The target is a non-heme iron oxygenase ferredoxin subunit from an Actinomycetota bacterium, or possibly one domain of it. Its binding site is built largely from loops and strands and mixes charged side chains with hydrophobic ones.

Target sequence: MTLQDVYRLGDLVDGQAVRVVVGAQPIALVLTDGELFAVDDRCSHADVSLSEGEVEGCLIECWLHGSQFDLRTGQPTCLPANAPVATFSVAVSGEGPDARILIDV

Starting antibody Fv: VH: EVQLLESGPGLVKPSQTLSLTCTVSGGSISDGDYGWSWIRQHPGKGLEWIGYIGYGFKLYYNPSLKSRVAMSVDTSKNQFSLTLSSVTAADTAVYYCARLNYERIAFDIWGQGTLVTVSS VL: DIQMTQSPSSLSASVGDRVTIACRASQSIISSLNWYQQKPGKAPKLLIYAASTLQSGVPSRFSGSGSGTDFTLTISSVRPEDFATYFCQQLWTIHTTFGQGTKVDIK

Here is the predicted structure of the unmutated complex.
Amino acid sequence: MTLQDVYRLGDLVDGQAVRVVVGAQPIALVLTDGELFAVDDRCSHADVSLSEGEVEGCLIECWLHGSQFDLRTGQPTCLPANAPVATFSVAVSGEGPDARILIDV
Amino acid sequence: EVQLLESGPGLVKPSQTLSLTCTVSGGSISDGDYGWSWIRQHPGKGLEWIGYIGYGFKLYYNPSLKSRVAMSVDTSKNQFSLTLSSVTAADTAVYYCARLNYERIAFDIWGQGTLVTVSS
Amino acid sequence: DIQMTQSPSSLSASVGDRVTIACRASQSIISSLNWYQQKPGKAPKLLIYAASTLQSGVPSRFSGSGSGTDFTLTISSVRPEDFATYFCQQLWTIHTTFGQGTKVDIK
């Protein structure tokens, strides 16, 4: 198991998602209410970037058709999505805005 | 058969507001399987997305135009509209309305386009 | 933002030729790539969606391939009605972007 350095903490805005890529895996990295989450960036309902969607609390909404996923579990919370997205463990190395965000893929 | 048709003035003076309307026929603008978009094509150049009216009538705008663009829906007339404020010669283009097919993730039906010229 | 780069910008072909057009995305778009055909004075027409799936009514001489960043549109045997400009488009992200176009002319 190998943690991958993907992002600088100071560049990530609370309430927003960003896309990071590890190998061939696109990941939606989300900071919301002071917590970090990482989920598969591919919406399970449609091949669009989930990181482009709106974040409300621990929910992220697909921009295309409004499917919502729980960032803690990857589970869909409403139709049309009926399958989860993968989740990934997140860690922080260092302190302050120069801290690095690491993801276990 | 679903068809889209753009309408509005073809000539607009600099600093004024460009206004266009797209009329949908043969289908409903409220159909939850589709979104509605404006796209423009500058003379001799490629295509530039302006914005869409998406699921739940949510509005998404091109960041480069966001401060000047507004879009709206009139479900009773089966129409959606575009306004672009403070126009310059750089806004001269053919303006298309298009249907976003959510299943295909593509613009599967386009209007014929209308040329808008920004000139003194 | 994801930039879409087409090559070549123009080409000449004879009826019956095999034509290929390349499209490159500045970052991975998985397979969320569309191809459109545009004839002079007309709106674009959807040819291919999801990189390789033909839109209804599109002739089988058109095909698309690729994933990630590199995509190709192929016309296996070009016909007179295929002389047009072709655009690729990514719709992986909200800010959808188009390639600059490839004009296919008669030789």
């Amino acid at each position: 198991m190998t943690l991958q350095d993907v992002y600088r903490l100071g560049d990530l805005v609370d309430g927003q998602a960003v896309r990071v890529v590890v190998g061939a895996q696109p990941i939606a990295l989300v900071l919301t209410d002071g917590e970090l989450f990482a989920v598969d960036d591919r919406c399970s309902h449609a091949d669009v970037s989930l990181s482009e969607g709106e974040v409300e609390g621990c929910l992220i909404e697909c921009w295309l058709h409004g499917s919502q996923f729980d960032l803690r579990t990857g589970q869909p919370t409403c139709l049309p999505a009926n399958a989860p997205v993968a989740t990934f463990s997140v860690a922080v190395s260092g302190e302050g805005p120069d801290a690095r965000i690491l993801i276990d893929v | 058969e679903v068809q889209l048709l753009e309408s509005g003035p073809g000539l607009v003076k600099p600093s004024q507001t460009l206004s266009l309307t797209c009329t949908v026929s043969g289908g409903s603008i409220s159909d939850g399987d589709y979104g509605w978009s404006w796209i423009r094509q500058h003379p001799g150049k490629g295509l530039e997305w302006i914005g869409y009216i998406g699921y739940g009538f949510k509005l998404y705008y091109n960041p480069s135009l966001k401060s000047r663009v507004a879009m709206s829906v009139d479900t009773s007339k089966n129409q959606f509209s575009l306004t672009l404020s403070s126009v310059t010669a750089a806004d001269t283009a053919v303006y298309y309305c298009a249907r976003l097919n959510y299943e295909r993730i593509a613009f599967d039906i386009w209007g014929q386009g209308t040329l808008v010229t920004v000139s003194s | 933002d994801i930039q879409m780069t087409q090559s070549p910008s123009s080409l000449s072909a004879s009826v019956g030729d095999r034509v290929t057009i390349a499209c490159r995305a500045s970052q991975s778009i998985i397979s969320s790539l569309n191809w459109y055909q545009q004839k002079p004075g007309k709106a674009p027409k959807l040819l291919i969606y999801a990189a390789s799936t033909l839109q209804s009514g599109v002739p089988s001489r058109f095909s698309g391939s690729g994933s990630g960043t590199d995509f190709t549109l192929t016309i296996s045997s070009v016909r007179p009605e295929d002389f047009a400009t072709y655009f690729c488009q990514q719709l992986w992200t909200i800010h959808t972007t188009f390639g600059q176009g490839t004009k296919v002319d008669i030789k």

Binder residues are marked VH or VL, and unmarked residues belong to the target. Numbering is sequential along each chain, with no antibody scheme applied. The structures are computed, so read every effect on binding as a prediction.

Problem: What follows from changing I to D at position 105, in CDR3 of VH?

Solution: Predicted binding is greatly improved, and the mutation is kept. The isoleucine lies against A46, D47, V48 and L64. Aspartate retains the L64 contact and hydrogen bonds to H65, as the backbone of VH Y102 now does too. A polar partner for this histidine seems worth more than the lost packing.

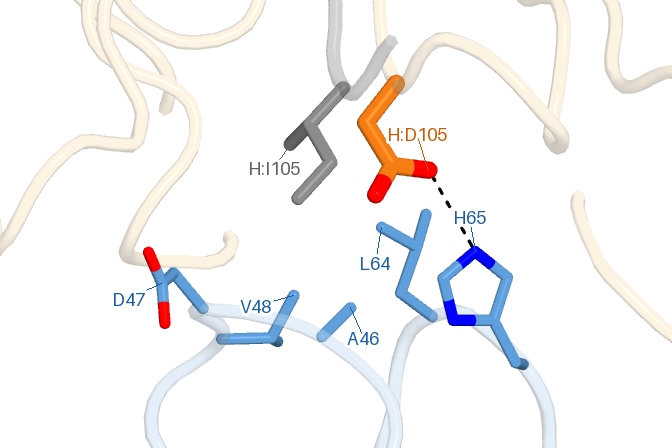
I to D at VH 105 near D47, L64 and H65, with the old side chain gray, the new one orange and target residues blue. Only one of the repeated predictions is pictured each time, with dashes for its possible hydrogen bonds; the text follows the consensus of the predictions, so the two can differ.

Problem: How does Y to V at position 60, in CDR2 of VH, affect binding?

Solution: The variant scores below the best design so far and is dropped. Tyrosine hydrogen bonds to the backbone of W63. Valine, short and without a hydroxyl, makes no lasting contact, which probably explains the loss.

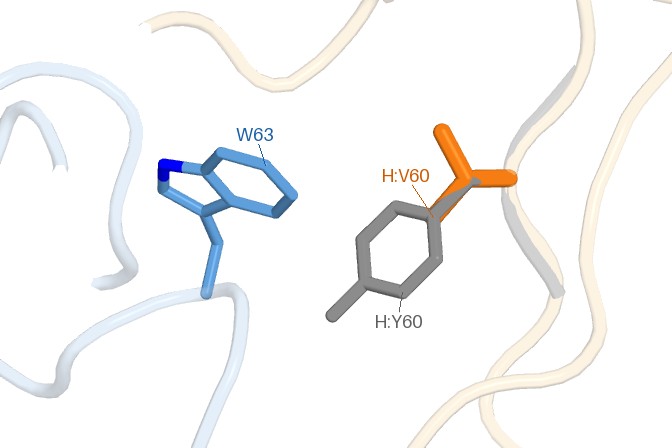
Y to V at VH 60, beside W63.

Problem: What if VH takes Y to F at position 55, Y to K at 60 and D to S at 105, while VL takes L to P at 91?

Solution: This design is predicted to bind more weakly and is set aside. VH F55 spreads over E61 and W63 through G66, but the hydrogen bonds from VH 60 to W63 and from VH 102 and 105 to H65 disappear. VL P91 only grazes W63, where leucine packed. Broader packing apparently fails to offset these losses.

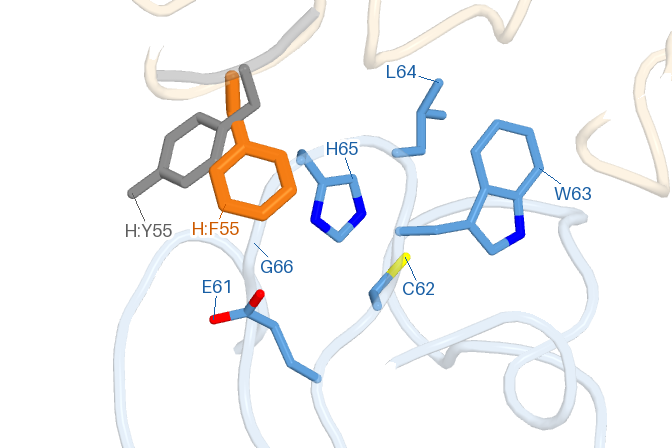
Y to F at VH 55, with E61 through G66.

Problem: How does Y to K at VH position 60 fare with L to A at VL position 91, in CDR3?

Solution: Predicted binding is sharply reduced, so neither is kept. Lysine gives up the bond to W63, alanine hardly reaches that ring, and VH 102 and 105 lose their bonds to H65. Loosening the hold on W63 may unsettle the whole loop.

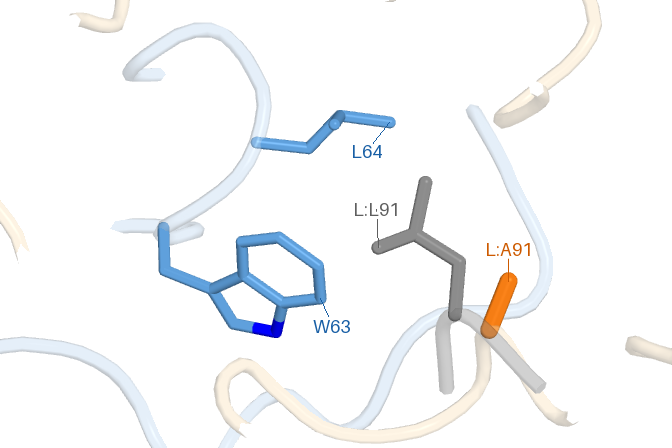
L to A at VL 91, near W63 and L64.

Problem: In VL, what comes of pairing I to F at position 30, in CDR1, with L to A at 91?

Solution: The pair scores far below the best design so far and is discarded. VL F30 trades D47 for P26, while hydrogen bonds to W63 and H65 again vanish. VL A91, shared with the previous step, is the likelier cause, though it is never tested alone.

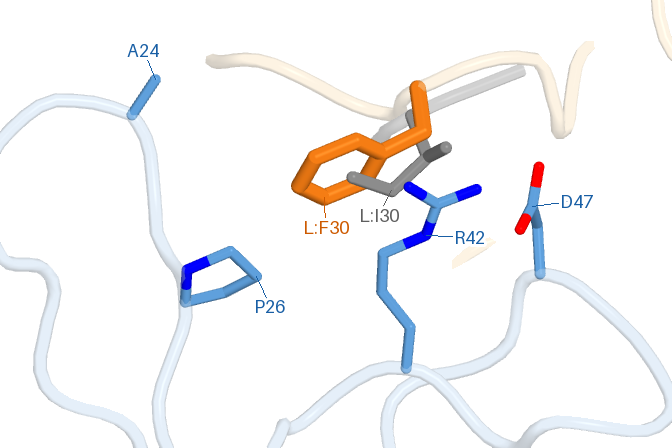
I to F at VL 30, among P26, R42 and D47.

Problem: Consider Y to D at position 60 and Y to F at 102 in VH, with I to P at 30 and S to N at 32 in VL. What happens?

Solution: Together they are predicted to diminish binding greatly, and none is retained. VH F102 preserves the tyrosine's contacts, but VH D60 loses the bond to W63, VL P30 leaves D47, and VL N32 no longer bonds to the D47 backbone. A new bond from VL S31 to D47 seems insufficient compensation.

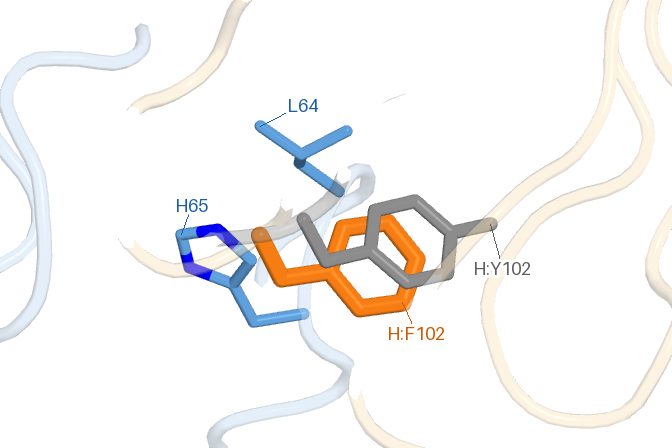
Y to F at VH 102, beside L64 and H65.

Problem: What is the effect of Y to L at VH position 102 with I to F at VL position 30?

Solution: The design is predicted to bind more tightly, and both mutations carry forward. VH L102 still rests on L64 and bonds to H65 through its backbone, which requires no aromatic ring. VL F30 adds P26 to the R42 and D47 contacts, and VL L91 reaches L64, although VL Q27 loses its bond to R19. The extra packing may explain the gain, but neither mutation can be credited alone.

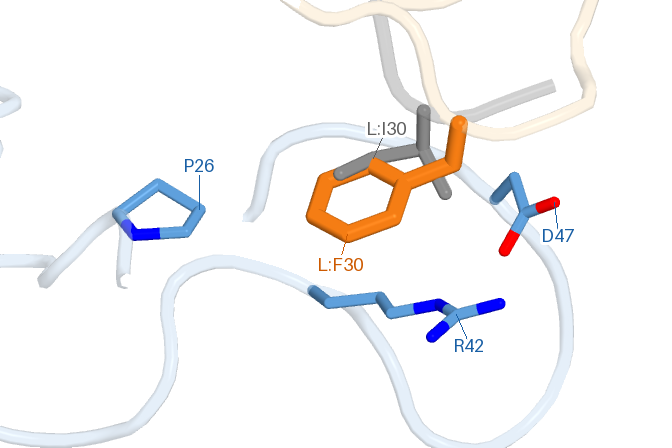
I to F at VL 30, with P26, R42 and D47.

Problem: In CDR1 of VL, what do Q to W at position 27 and S to K at 32 do?

Solution: Predicted binding is much reduced, and both are dropped. Tryptophan finds V21 and P26, where glutamine only brushed R19. Lysine bonds to the backbone of A46 instead of D47, and VL F30 and VL S31 also lose their hold on D47. The long side chain may disrupt a close fit there.

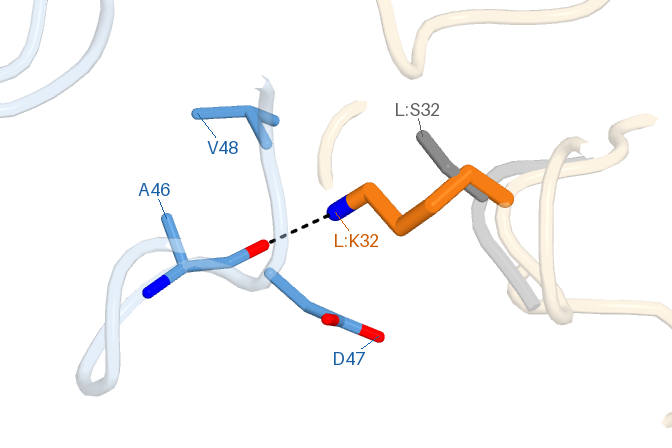
S to K at VL 32, near A46, D47 and V48.

Problem: Suppose VH takes G to L at position 54, Y to R at 55 and F to D at 57, and VL takes L to I at 91. How does it compare?

Solution: It scores above the best design so far and replaces it. VH L54 covers W63 and L64, which glycine left untouched. VH R55 turns the tyrosine's hydrogen bond with E61 into a salt bridge and bonds to the backbones of W63 and L64. VH 57 stays out of contact. These gains plausibly outweigh looser packing at VL 91 and the lost bond from VH Y60 to W63, though no mutation is isolated.

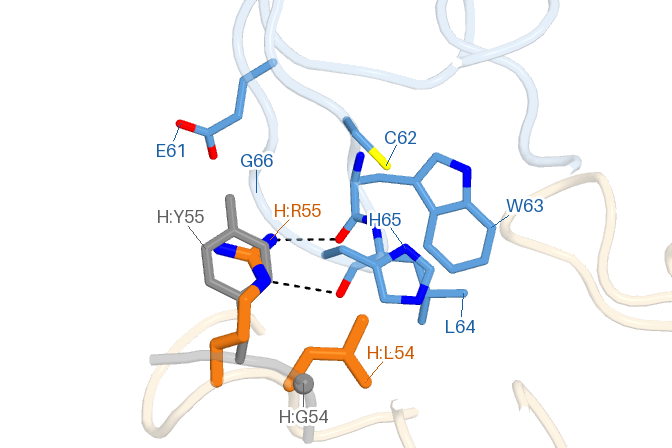
Y to R at VH 55 and G to L at VH 54, along E61 through G66.

Problem: What results in VL from Q to Y at position 27, F to Y at 30, S to D at 31 and I to M at 94?

Solution: The set is predicted to diminish binding and is not kept. VL Y27 makes no stable contact, and VL Y30 packs as phenylalanine did. More likely culprits are VL D31, which puts a negative charge beside D47, and VL M94, which loses a backbone hydrogen bond to E52.

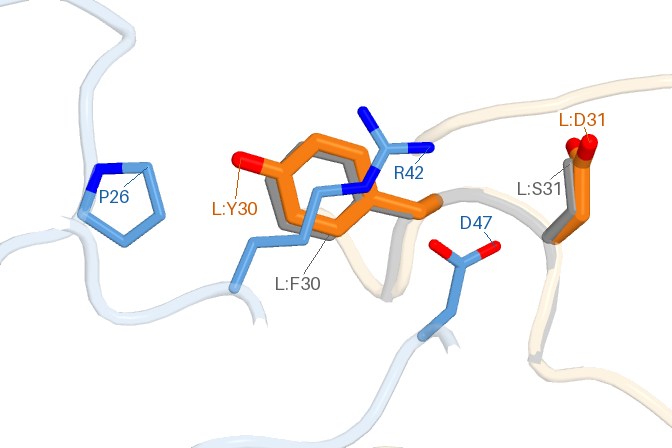
F to Y at VL 30 and S to D at VL 31, near P26, R42 and D47.

Problem: How about F to W at position 30 and S to I at 31, both in VL?

Solution: This variant is predicted to bind far more weakly and is rejected. Tryptophan loses P26, and isoleucine replaces a backbone hydrogen bond to D47 with packing. VH D105 gains a bond to the D47 backbone, but the two acids now lie close and may repel.

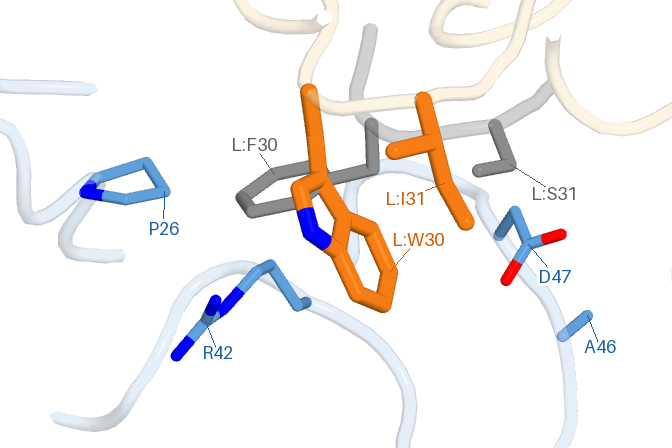
F to W at VL 30 and S to I at VL 31, with P26, R42, A46 and D47.

Problem: What follows from Y to F at position 52 and D to V at 105 in VH, plus F to L at 30 and I to S at 94 in VL?

Solution: The combination scores far below the best design so far, which stands. VH F52 still meets W63, but VH V105 cannot bond to H65 as aspartate did. VL L30 loses P26, and VL S94 hydrogen bonds to E52 without packing against it. Given the first step, losing the aspartate probably contributes.

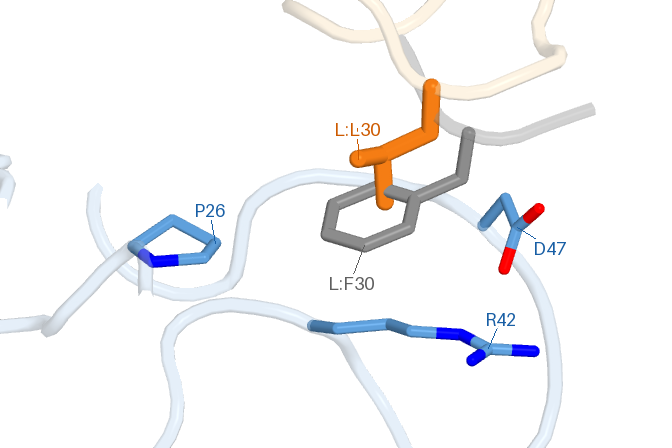
F to L at VL 30, near P26, R42 and D47.

Problem: What does D to S at VH position 105 do by itself?

Solution: Predicted binding is reduced, so aspartate stays. Serine only skims L64 and H65, losing both the packing and the hydrogen bond. Polarity alone seems insufficient, and the aspartate's reach or charge probably matters.

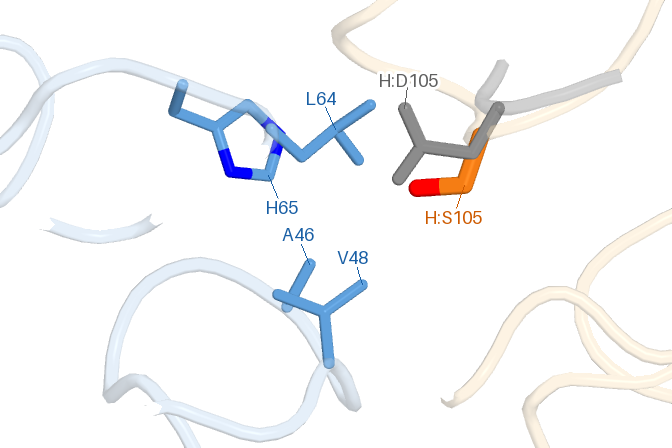
D to S at VH 105, among A46, V48, L64 and H65.

Problem: In CDR3 of VL, how do W to R at position 92 and I to V at 94 fare?

Solution: The design is predicted to bind more weakly and is set aside. Valine preserves the isoleucine's contacts. Arginine forms a salt bridge with D41, but sacrifices the tryptophan's packing on R42 and D47 and approaches the positive R19. VL S32 also loses its bond to D47. A broad ring appears to suit this patch better.

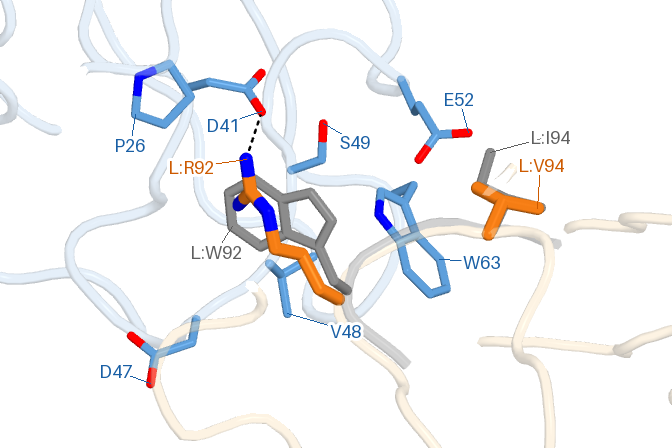
W to R at VL 92 and I to V at VL 94, with D41, D47, S49, E52 and W63.

Problem: What happens with Q to E at position 27 and I to W at 94 in VL?

Solution: Predicted binding is essentially unchanged, and neither is adopted. Glutamate gains a salt bridge with R19, while tryptophan, like isoleucine, contacts E52 and W63. The contacts do not explain why the new bridge brings no net gain.

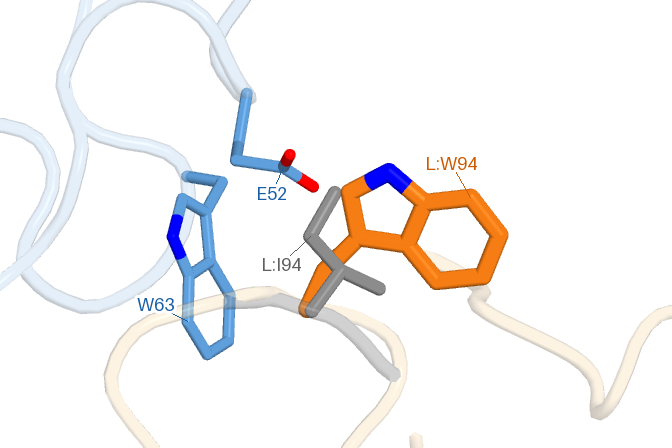
I to W at VL 94, beside E52 and W63.

Problem: What comes of I to V at position 29 and F to L at 30 in VL?

Solution: The variant scores about level with the best design so far, which is retained. Valine loses only a glancing contact with D47. Leucine holds R42 and D47 but releases P26, which VL W92 picks up, perhaps in compensation.

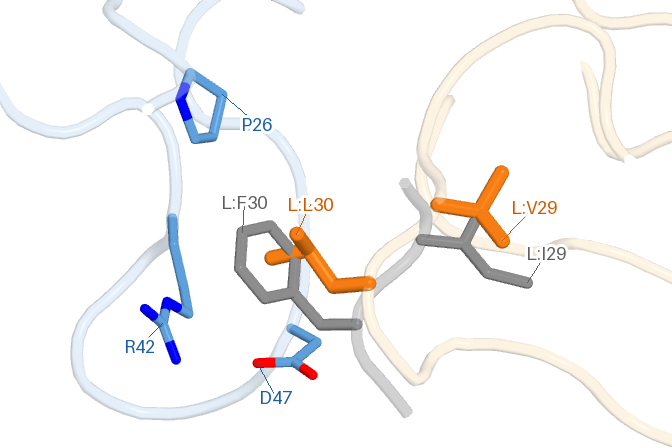
F to L at VL 30 and I to V at VL 29, near P26, R42 and D47.

The best design overall comes from step nine and is predicted to bind far more tightly than the start. It carries L54, R55, D57, L102 and D105 in VH, and F30 and I91 in VL.

Final sequence: VH: EVQLLESGPGLVKPSQTLSLTCTVSGGSISDGDYGWSWIRQHPGKGLEWIGYILRGDKLYYNPSLKSRVAMSVDTSKNQFSLTLSSVTAADTAVYYCARLNLERDAFDIWGQGTLVTVSS VL: DIQMTQSPSSLSASVGDRVTIACRASQSIFSSLNWYQQKPGKAPKLLIYAASTLQSGVPSRFSGSGSGTDFTLTISSVRPEDFATYFCQQIWTIHTTFGQGTKVDIK

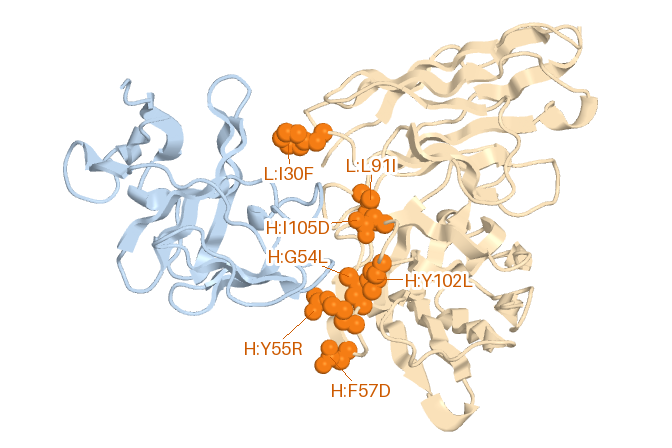
The final complex, with the target pale blue, the binder pale orange and side chains that differ from the start as orange spheres.

The predictions favor a binder that grips two patches. Along E61 to H65, the clearest preference is aspartate at VH 105, bonded to H65. Arginine at VH 55 against E61 and leucines at VH 54 and 102 against L64 are favored within their combinations. VH Y52 covers W63, and VH K58 pairs with nearby E54. Tyrosine is preferred to valine at VH 60, although its hydrogen bond is absent from the final design.

Around D47, the predictions favor tryptophan at VL 92, small serines at VL 31 and 32, and a hydrophobic residue such as phenylalanine or leucine at VL 30. Isoleucine or tryptophan at VL 94 can span E52 and W63. They disfavor removing the VH 105 aspartate and, on the evidence of combined mutations, alanine at VL 91, larger side chains at VL 31 and 32, and like charges beside D47 or R19.